# Side-chain swaps in a minibinder against a Panacea domain protein

The target is the antitoxin SocA-like Panacea domain-containing protein from the Terrabacteria group.

Target sequence: MTIRQFADHVISVSNSKGNGITNLQLQKVMYFALGNYIRENGIDDLVFDVYTEPFEAWTYGPVVRSEYFRHKSFGRYTIRSNGEYNRNYINFDKYILKYMKKSPNELVEESHMHSTWLKNREAILRQVPIEYELEDLSRDFAI

Starting binder: DEEEEKKEYYEKQRAYFKQLGGQLKNKLIELFKELIESGGKNAKKIIKKIIRVIKLMIFLAEWKEEVEEKEKEEEEQQ

In silico complex, binder last:
Amino acid sequence: MTIRQFADHVISVSNSKGNGITNLQLQKVMYFALGNYIRENGIDDLVFDVYTEPFEAWTYGPVVRSEYFRHKSFGRYTIRSNGEYNRNYINFDKYILKYMKKSPNELVEESHMHSTWLKNREAILRQVPIEYELEDLSRDFAI
Amino acid sequence: DEEEEKKEYYEKQRAYFKQLGGQLKNKLIELFKELIESGGKNAKKIIKKIIRVIKLMIFLAEWKEEVEEKEKEEEEQQ
């Protein structure tokens, strides 16, 4: 299980709704789906297995570095890939569907309000890579 | 009323800490079983996972202490 497989699952779910997903949307939808899952379920085996590469805090919010560069060639356009639905990730689907409906600007703004991004704002704006650990996700999405 | 809302907030935080603590303890036990059953194969990988879970448990203990200190401070401001 890997974060890449989770990204491919998100792409597949988004494509099933007929709208596709952009690179920016993919990064944010993954972040909010995982964070909301953790808020409701804690850090279970699914979370441990999925989180094989951390989110980094970039100017426009959280990004999985390898996934960003994997889809960079599409620029602002939708990713031209089918994705791959994985039944192991079905419990993320309700969050994916919820957050894929939000505009990229809304997602970026919401992510900027989380304490990991806020407390590191100056370093992030200087493009120092700040990683989200599972600890950060647990605290940022807590009630 | 505000006092009731604060009490509910801290009760929810305590419940979450208990859930997360139980999950991390169970994961740690599972990883030790895996290490023993591996007979040394993949031991380095399994030990890295154990260290990761221990770091999360330390974080949880620190976070729990922070929340308890905040609750105490708010009670003292009455």

All structures and outcomes here come from comparing computed models, not from measurements.

## E30K, L56Y and F59N

Q: What do E30K, L56Y and F59N do to the starting binder, the first parent?

A: Predicted binding is greatly reduced, and the mutant cannot be placed reliably. E30K could relieve repulsion from target D45, but the other swaps alter binder L56, which meets target F48, L134 and E135, and binder F59, which meets target E135 and R139. Disturbed packing may outweigh any charge benefit.

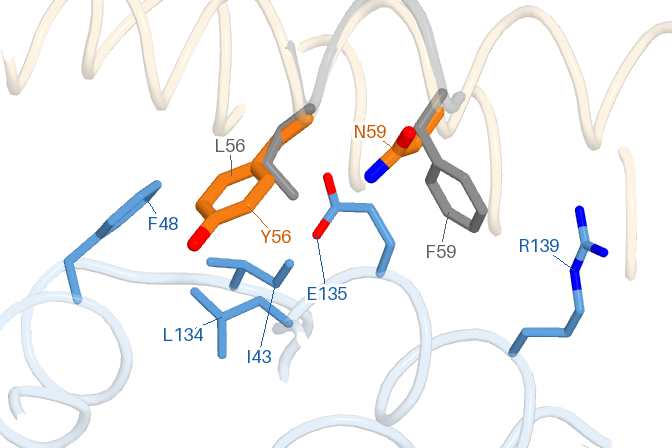
L56Y and F59N on the parent's pose, with old side chains gray, new ones orange and target I43, F48, L134, E135 and R139 blue. Each close-up shows one of several predicted models, with close polar atoms joined by dashes; the discussion ignores those that don't recur across predictions.

## R52K

Q: How does R52K, in the second helix, fare?

A: Predicted binding is improved, and this mutant becomes the parent. The arginine only grazes target L134 and the lysine makes no lasting contact, so the contacts do not explain the gain.

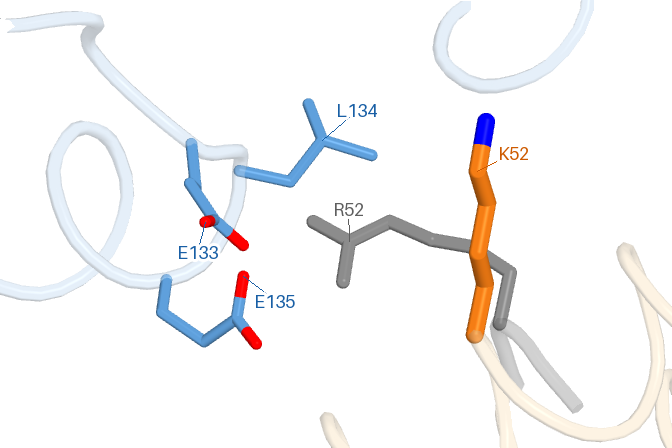
R52K with target E133, L134 and E135.

## L56I and F59I

Q: What follows from placing isoleucine at binder positions 56 and 59?

A: The calculation strongly disfavors the pair and finds no dependable binding mode. The parent's leucine covers target I43, F48, L134 and E135, and its phenylalanine covers E135 and R139. Isoleucine is also hydrophobic but branches nearer the backbone, so shape probably matters here.

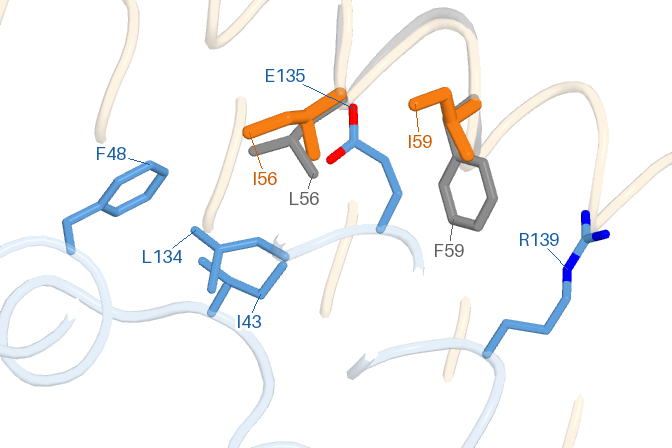
L56I and F59I on the parent's pose, with target I43, F48, L134, E135 and R139.

## W63D and E66W

Q: What is the effect of W63D with E66W, further along that helix?

A: They are predicted to destabilize the complex severely, leaving its arrangement uncertain. The binder gives up a ring lying against target S138, R139 and A142, plus E66's salt bridge to R139. An acid and a ring in reversed positions apparently cannot substitute.

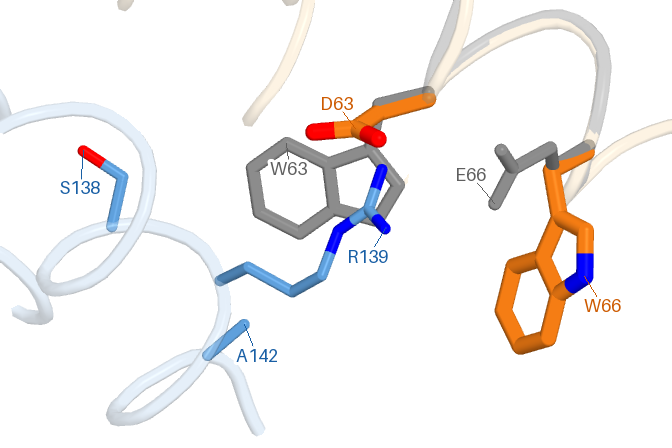
W63D and E66W on the parent's pose, with target S138, R139 and A142.

## Y16E

Q: How does the binder respond to Y16E in its first helix?

A: Predicted binding falls sharply, with no trustworthy placement. The tyrosine hydrogen-bonds to the backbone of target I38 and rests against R39 and G42. Charged glutamate offers neither a ring nor a hydrogen-bond donor, which likely explains the loss.

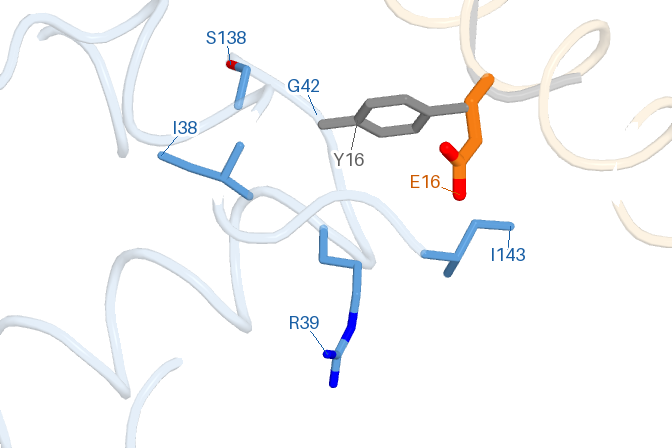
Y16E on the parent's pose, with target I38, R39 and G42.

## Y16F, L20K and F59N

Q: What happens when Y16F joins L20K and F59N?

A: This mutant is heavily disfavored by the calculation and has no clear docking position. Y16F drops the hydroxyl that bonds to target I38, L20K puts charge where leucine meets target G42 and I43, and F59N removes the ring against target E135 and R139. Any of these could contribute.

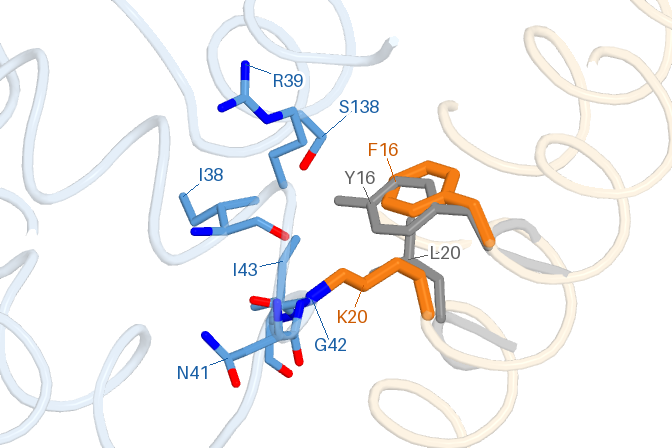
Y16F and L20K on the parent's pose, with target I38, R39, G42 and I43.

## F59R

Q: What does arginine do at binder position 59, beside target E135?

A: Predicted binding is much reduced, and the geometry becomes doubtful. Arginine might pair with E135, but the original phenylalanine also lies against target R139, which would repel it. The ring probably suits the nonpolar stems of these charged residues.

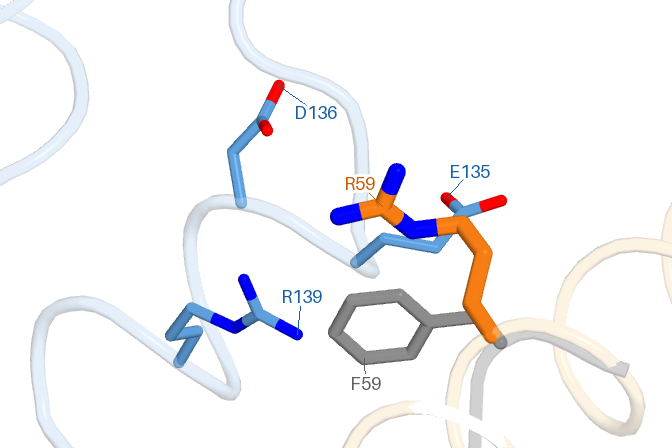
F59R on the parent's pose, with target E135, D136 and R139.

## Q13D and L24T

Q: How do Q13D and L24T affect the complex?

A: They are predicted to destabilize it greatly, and no convincing fit emerges. Binder Q13 only brushes target A142 and I143, while binder L24 contacts target F48. Shorter, more polar side chains may match these nonpolar neighbors poorly, and both are weaker helix formers.

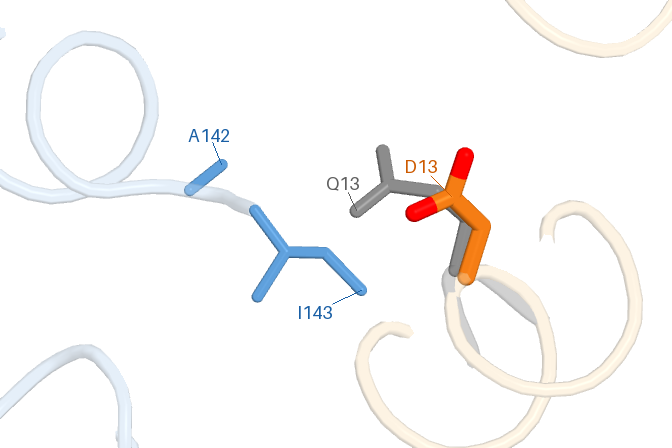
Q13D on the parent's pose, with target A142 and I143.

## K12E and Q13L

Q: What comes of the adjacent swaps K12E and Q13L?

A: Predicted binding is steeply reduced. Binder residue 12 still meets target I143, residue 13 still skims target A142 and I143, and binder Y16 loses contact with target G42. Such small shifts hardly explain the drop, though the new glutamate might be repelled by the target's terminal carboxylate at I143.

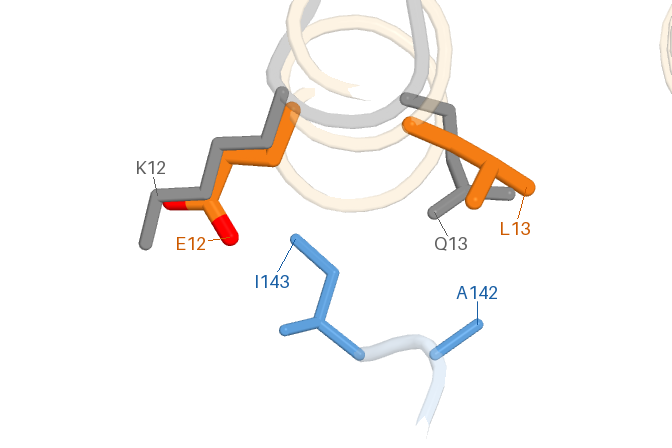
K12E and Q13L with target A142 and I143.

## Q19T and L56M

Q: How does the calculation treat Q19T with L56M?

A: It strongly disfavors them and cannot settle the binder's position. Threonine may be too short for the glutamine's hydrogen bond to the backbone of target N41. Flexible methionine may also fit less snugly than leucine among target I43, F48, L134 and E135.

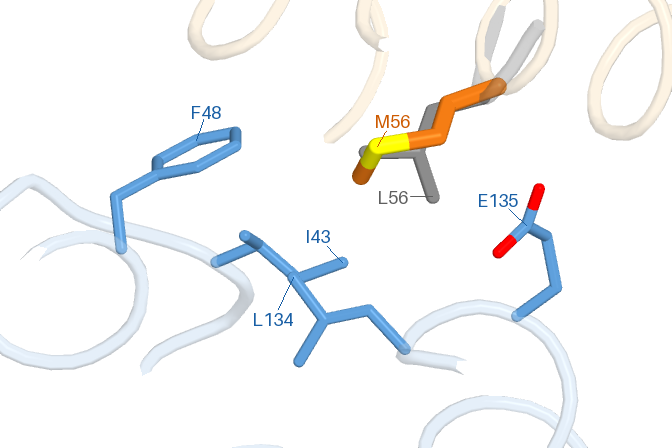
L56M on the parent's pose, with target I43, F48, L134 and E135.

## K12L, Y16L and E66S

Q: What results from combining K12L, Y16L and E66S?

A: Predicted binding is far weaker, with no reliable bound structure. The swaps alter the side chain against target I143, remove the hydroxyl bonded to target I38 and take away the acid paired with target R139. Their effects cannot be separated.

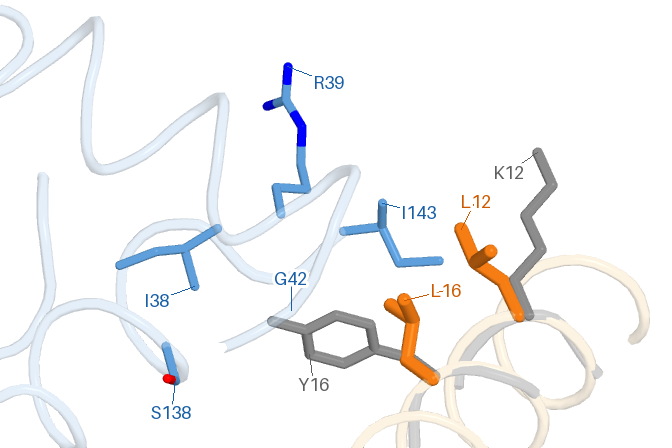
Y16L and K12L on the parent's pose, with target I38, R39, G42 and I143.

## Y16L, L20V and K27R

Q: And if Y16L comes with L20V and K27R?

A: The mutant is strongly disfavored by the calculation, and it docks differently. Binder residues 16 and 20 leave target I38, R39, G42 and I43 for H112, M113, W117 and L118. Binder residue 27 loses its salt bridge to target D45 and sits near like-charged target R39. New contacts alone need not mean a better design.

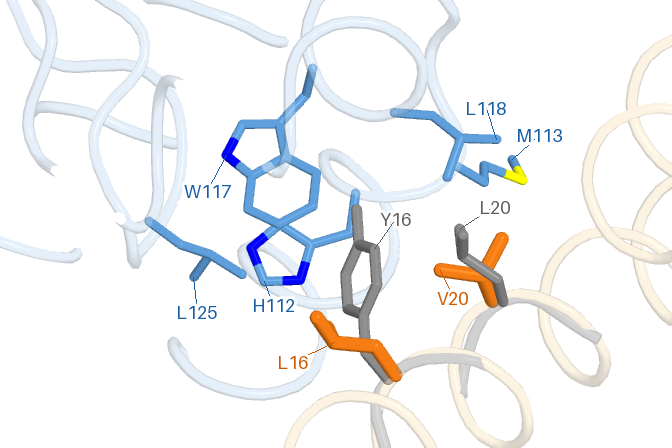
Y16L and L20V with the parent laid onto the new pose, near target H112, M113, W117 and L118.

## K27H and W63H

Q: How do histidines fare at binder positions 27 and 63?

A: They are predicted to destabilize the complex badly, leaving the binder's location unresolved. Histidine is short and mostly neutral, so it probably cannot reproduce the lysine's salt bridge to target D45. It also offers less surface than tryptophan to target S138, R139 and A142.

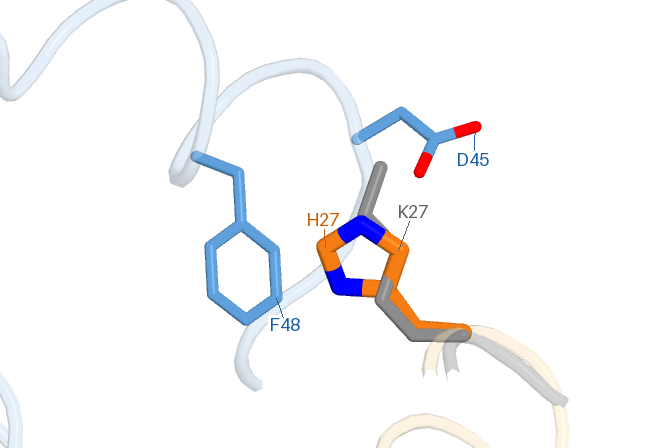
K27H on the parent's pose, with target D45 and F48.

## D1N, Q19K and K45E

Q: What do the charge changes D1N, Q19K and K45E bring?

A: The calculation favors them, and all carry forward into the new parent. Binder residue 19 moves its hydrogen bond from the backbone of target N41 to that of E40, while binder residues 1 and 45 make no persistent contact before or after. Lysine may suit the acidic neighborhood, but no single swap can be credited.

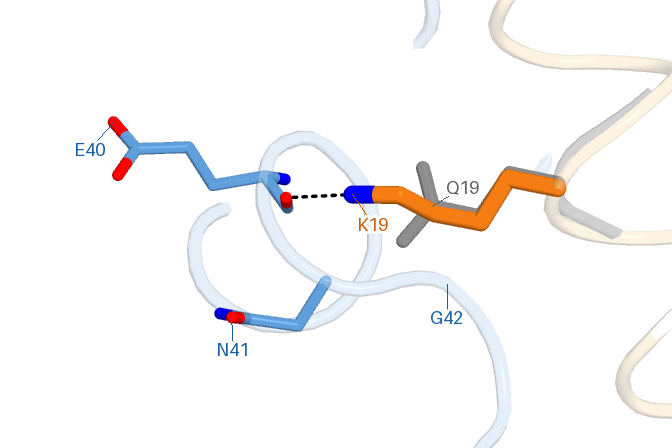
Q19K with target E40, N41 and G42.

## Q13L and W63F

Q: What happens when Q13L is paired with W63F?

A: They are predicted to stabilize the complex, making this mutant the parent. Binder L13 now rests on target A142, and binder F63 meets target R139, A142 and I143. Binder Y16 shifts its hydrogen bond from target I38 to S138 and nestles against I38 and A142, while binder K12 leaves target I143. Closer nonpolar packing may explain the gain. Q13L's earlier loss therefore seems to reflect K12E or the different context.

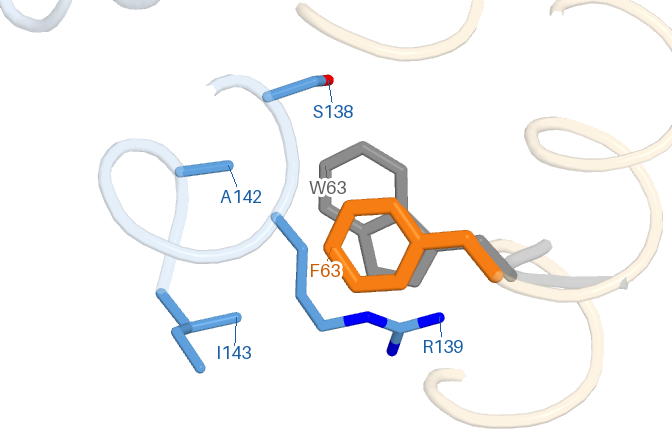
W63F with target S138, R139, A142 and I143.

## L13N, L24V and E66P

Q: How does a mutant with L13N, L24V and E66P compare?

A: Its predicted binding is greatly reduced. Binder N13 gains a hydrogen bond to the backbone of target I143, but V24 loses leucine's faint contact with target F48, and P66 abandons the salt bridge to target R139. Proline may also distort the helix, consistent with binder F63 parting from R139.

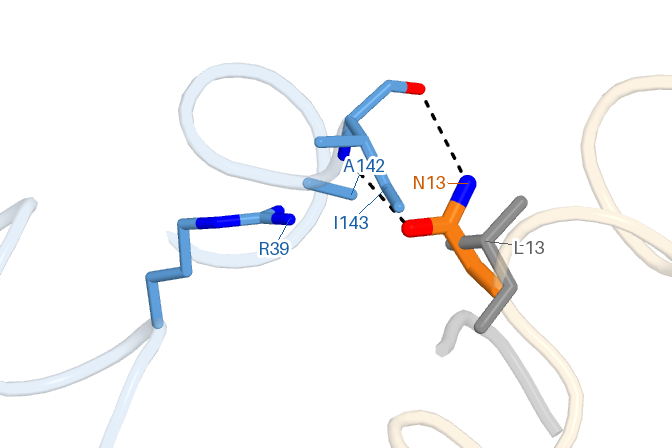
L13N with target R39, A142 and I143.

## L20Q and F63M

Q: What is the effect of L20Q with F63M?

A: The pair is heavily disfavored by the calculation, which yields no credible placement. L20Q brings a polar amide to hydrophobic target I43, and F63M removes the ring against target R139, A142 and I143. Both plausibly weaken nonpolar packing.

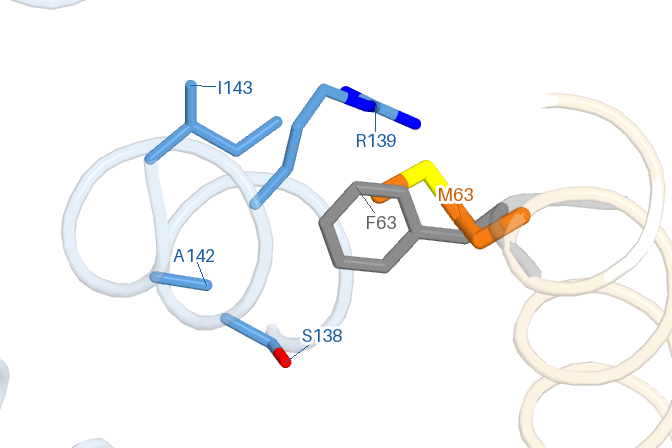
F63M on the parent's pose, with target S138, R139, A142 and I143.

## D1N, Q13L, Q19K, K45E, R52K and W63F together

The best design carries these swaps. Its predicted binding is greatly improved over the start, and its interface is modelled with confidence.

Final binder: NEEEEKKEYYEKLRAYFKKLGGQLKNKLIELFKELIESGGKNAKEIIKKIIKVIKLMIFLAEFKEEVEEKEKEEEEQQ

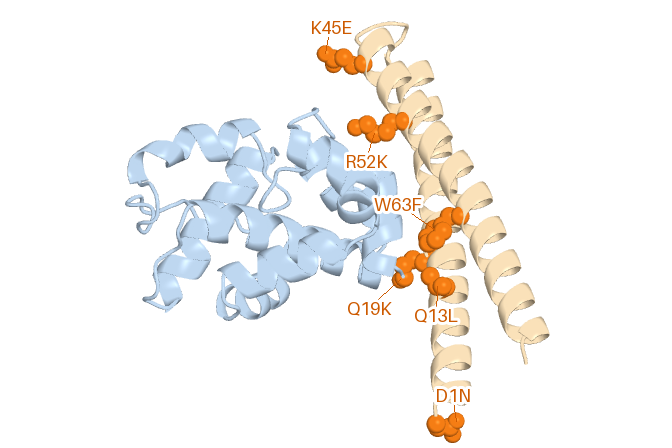
The final complex, with the target pale blue, the binder pale orange and side chains that differ from the start as orange spheres.

## What this target wants from a binder

The predictions favor nonpolar cover for target I43, F48 and L134, supplied by binder L20, V53 and L56, with K52 also reaching F48 in the final model. Along target E135 to I143, they favor phenylalanines at binder positions 59 and 63, accompanied by L13 and Y9. Binder position 16 suits tyrosine, whose ring meets target I38, R39 and A142 while its hydroxyl bonds to S138.

The favored polar contacts are salt bridges from binder K27 to target D45 and binder E66 to target R139, plus hydrogen bonds from binder Q23 to the target backbone at N41 and I43. Binder K19 lies beside target N41.

The clearest swaps to avoid are Y16E and F59R, each disfavored alone. Combined swaps also argue, less directly, against polar residues at binder position 20, replacing L56 even with similar side chains, and giving up either salt bridge.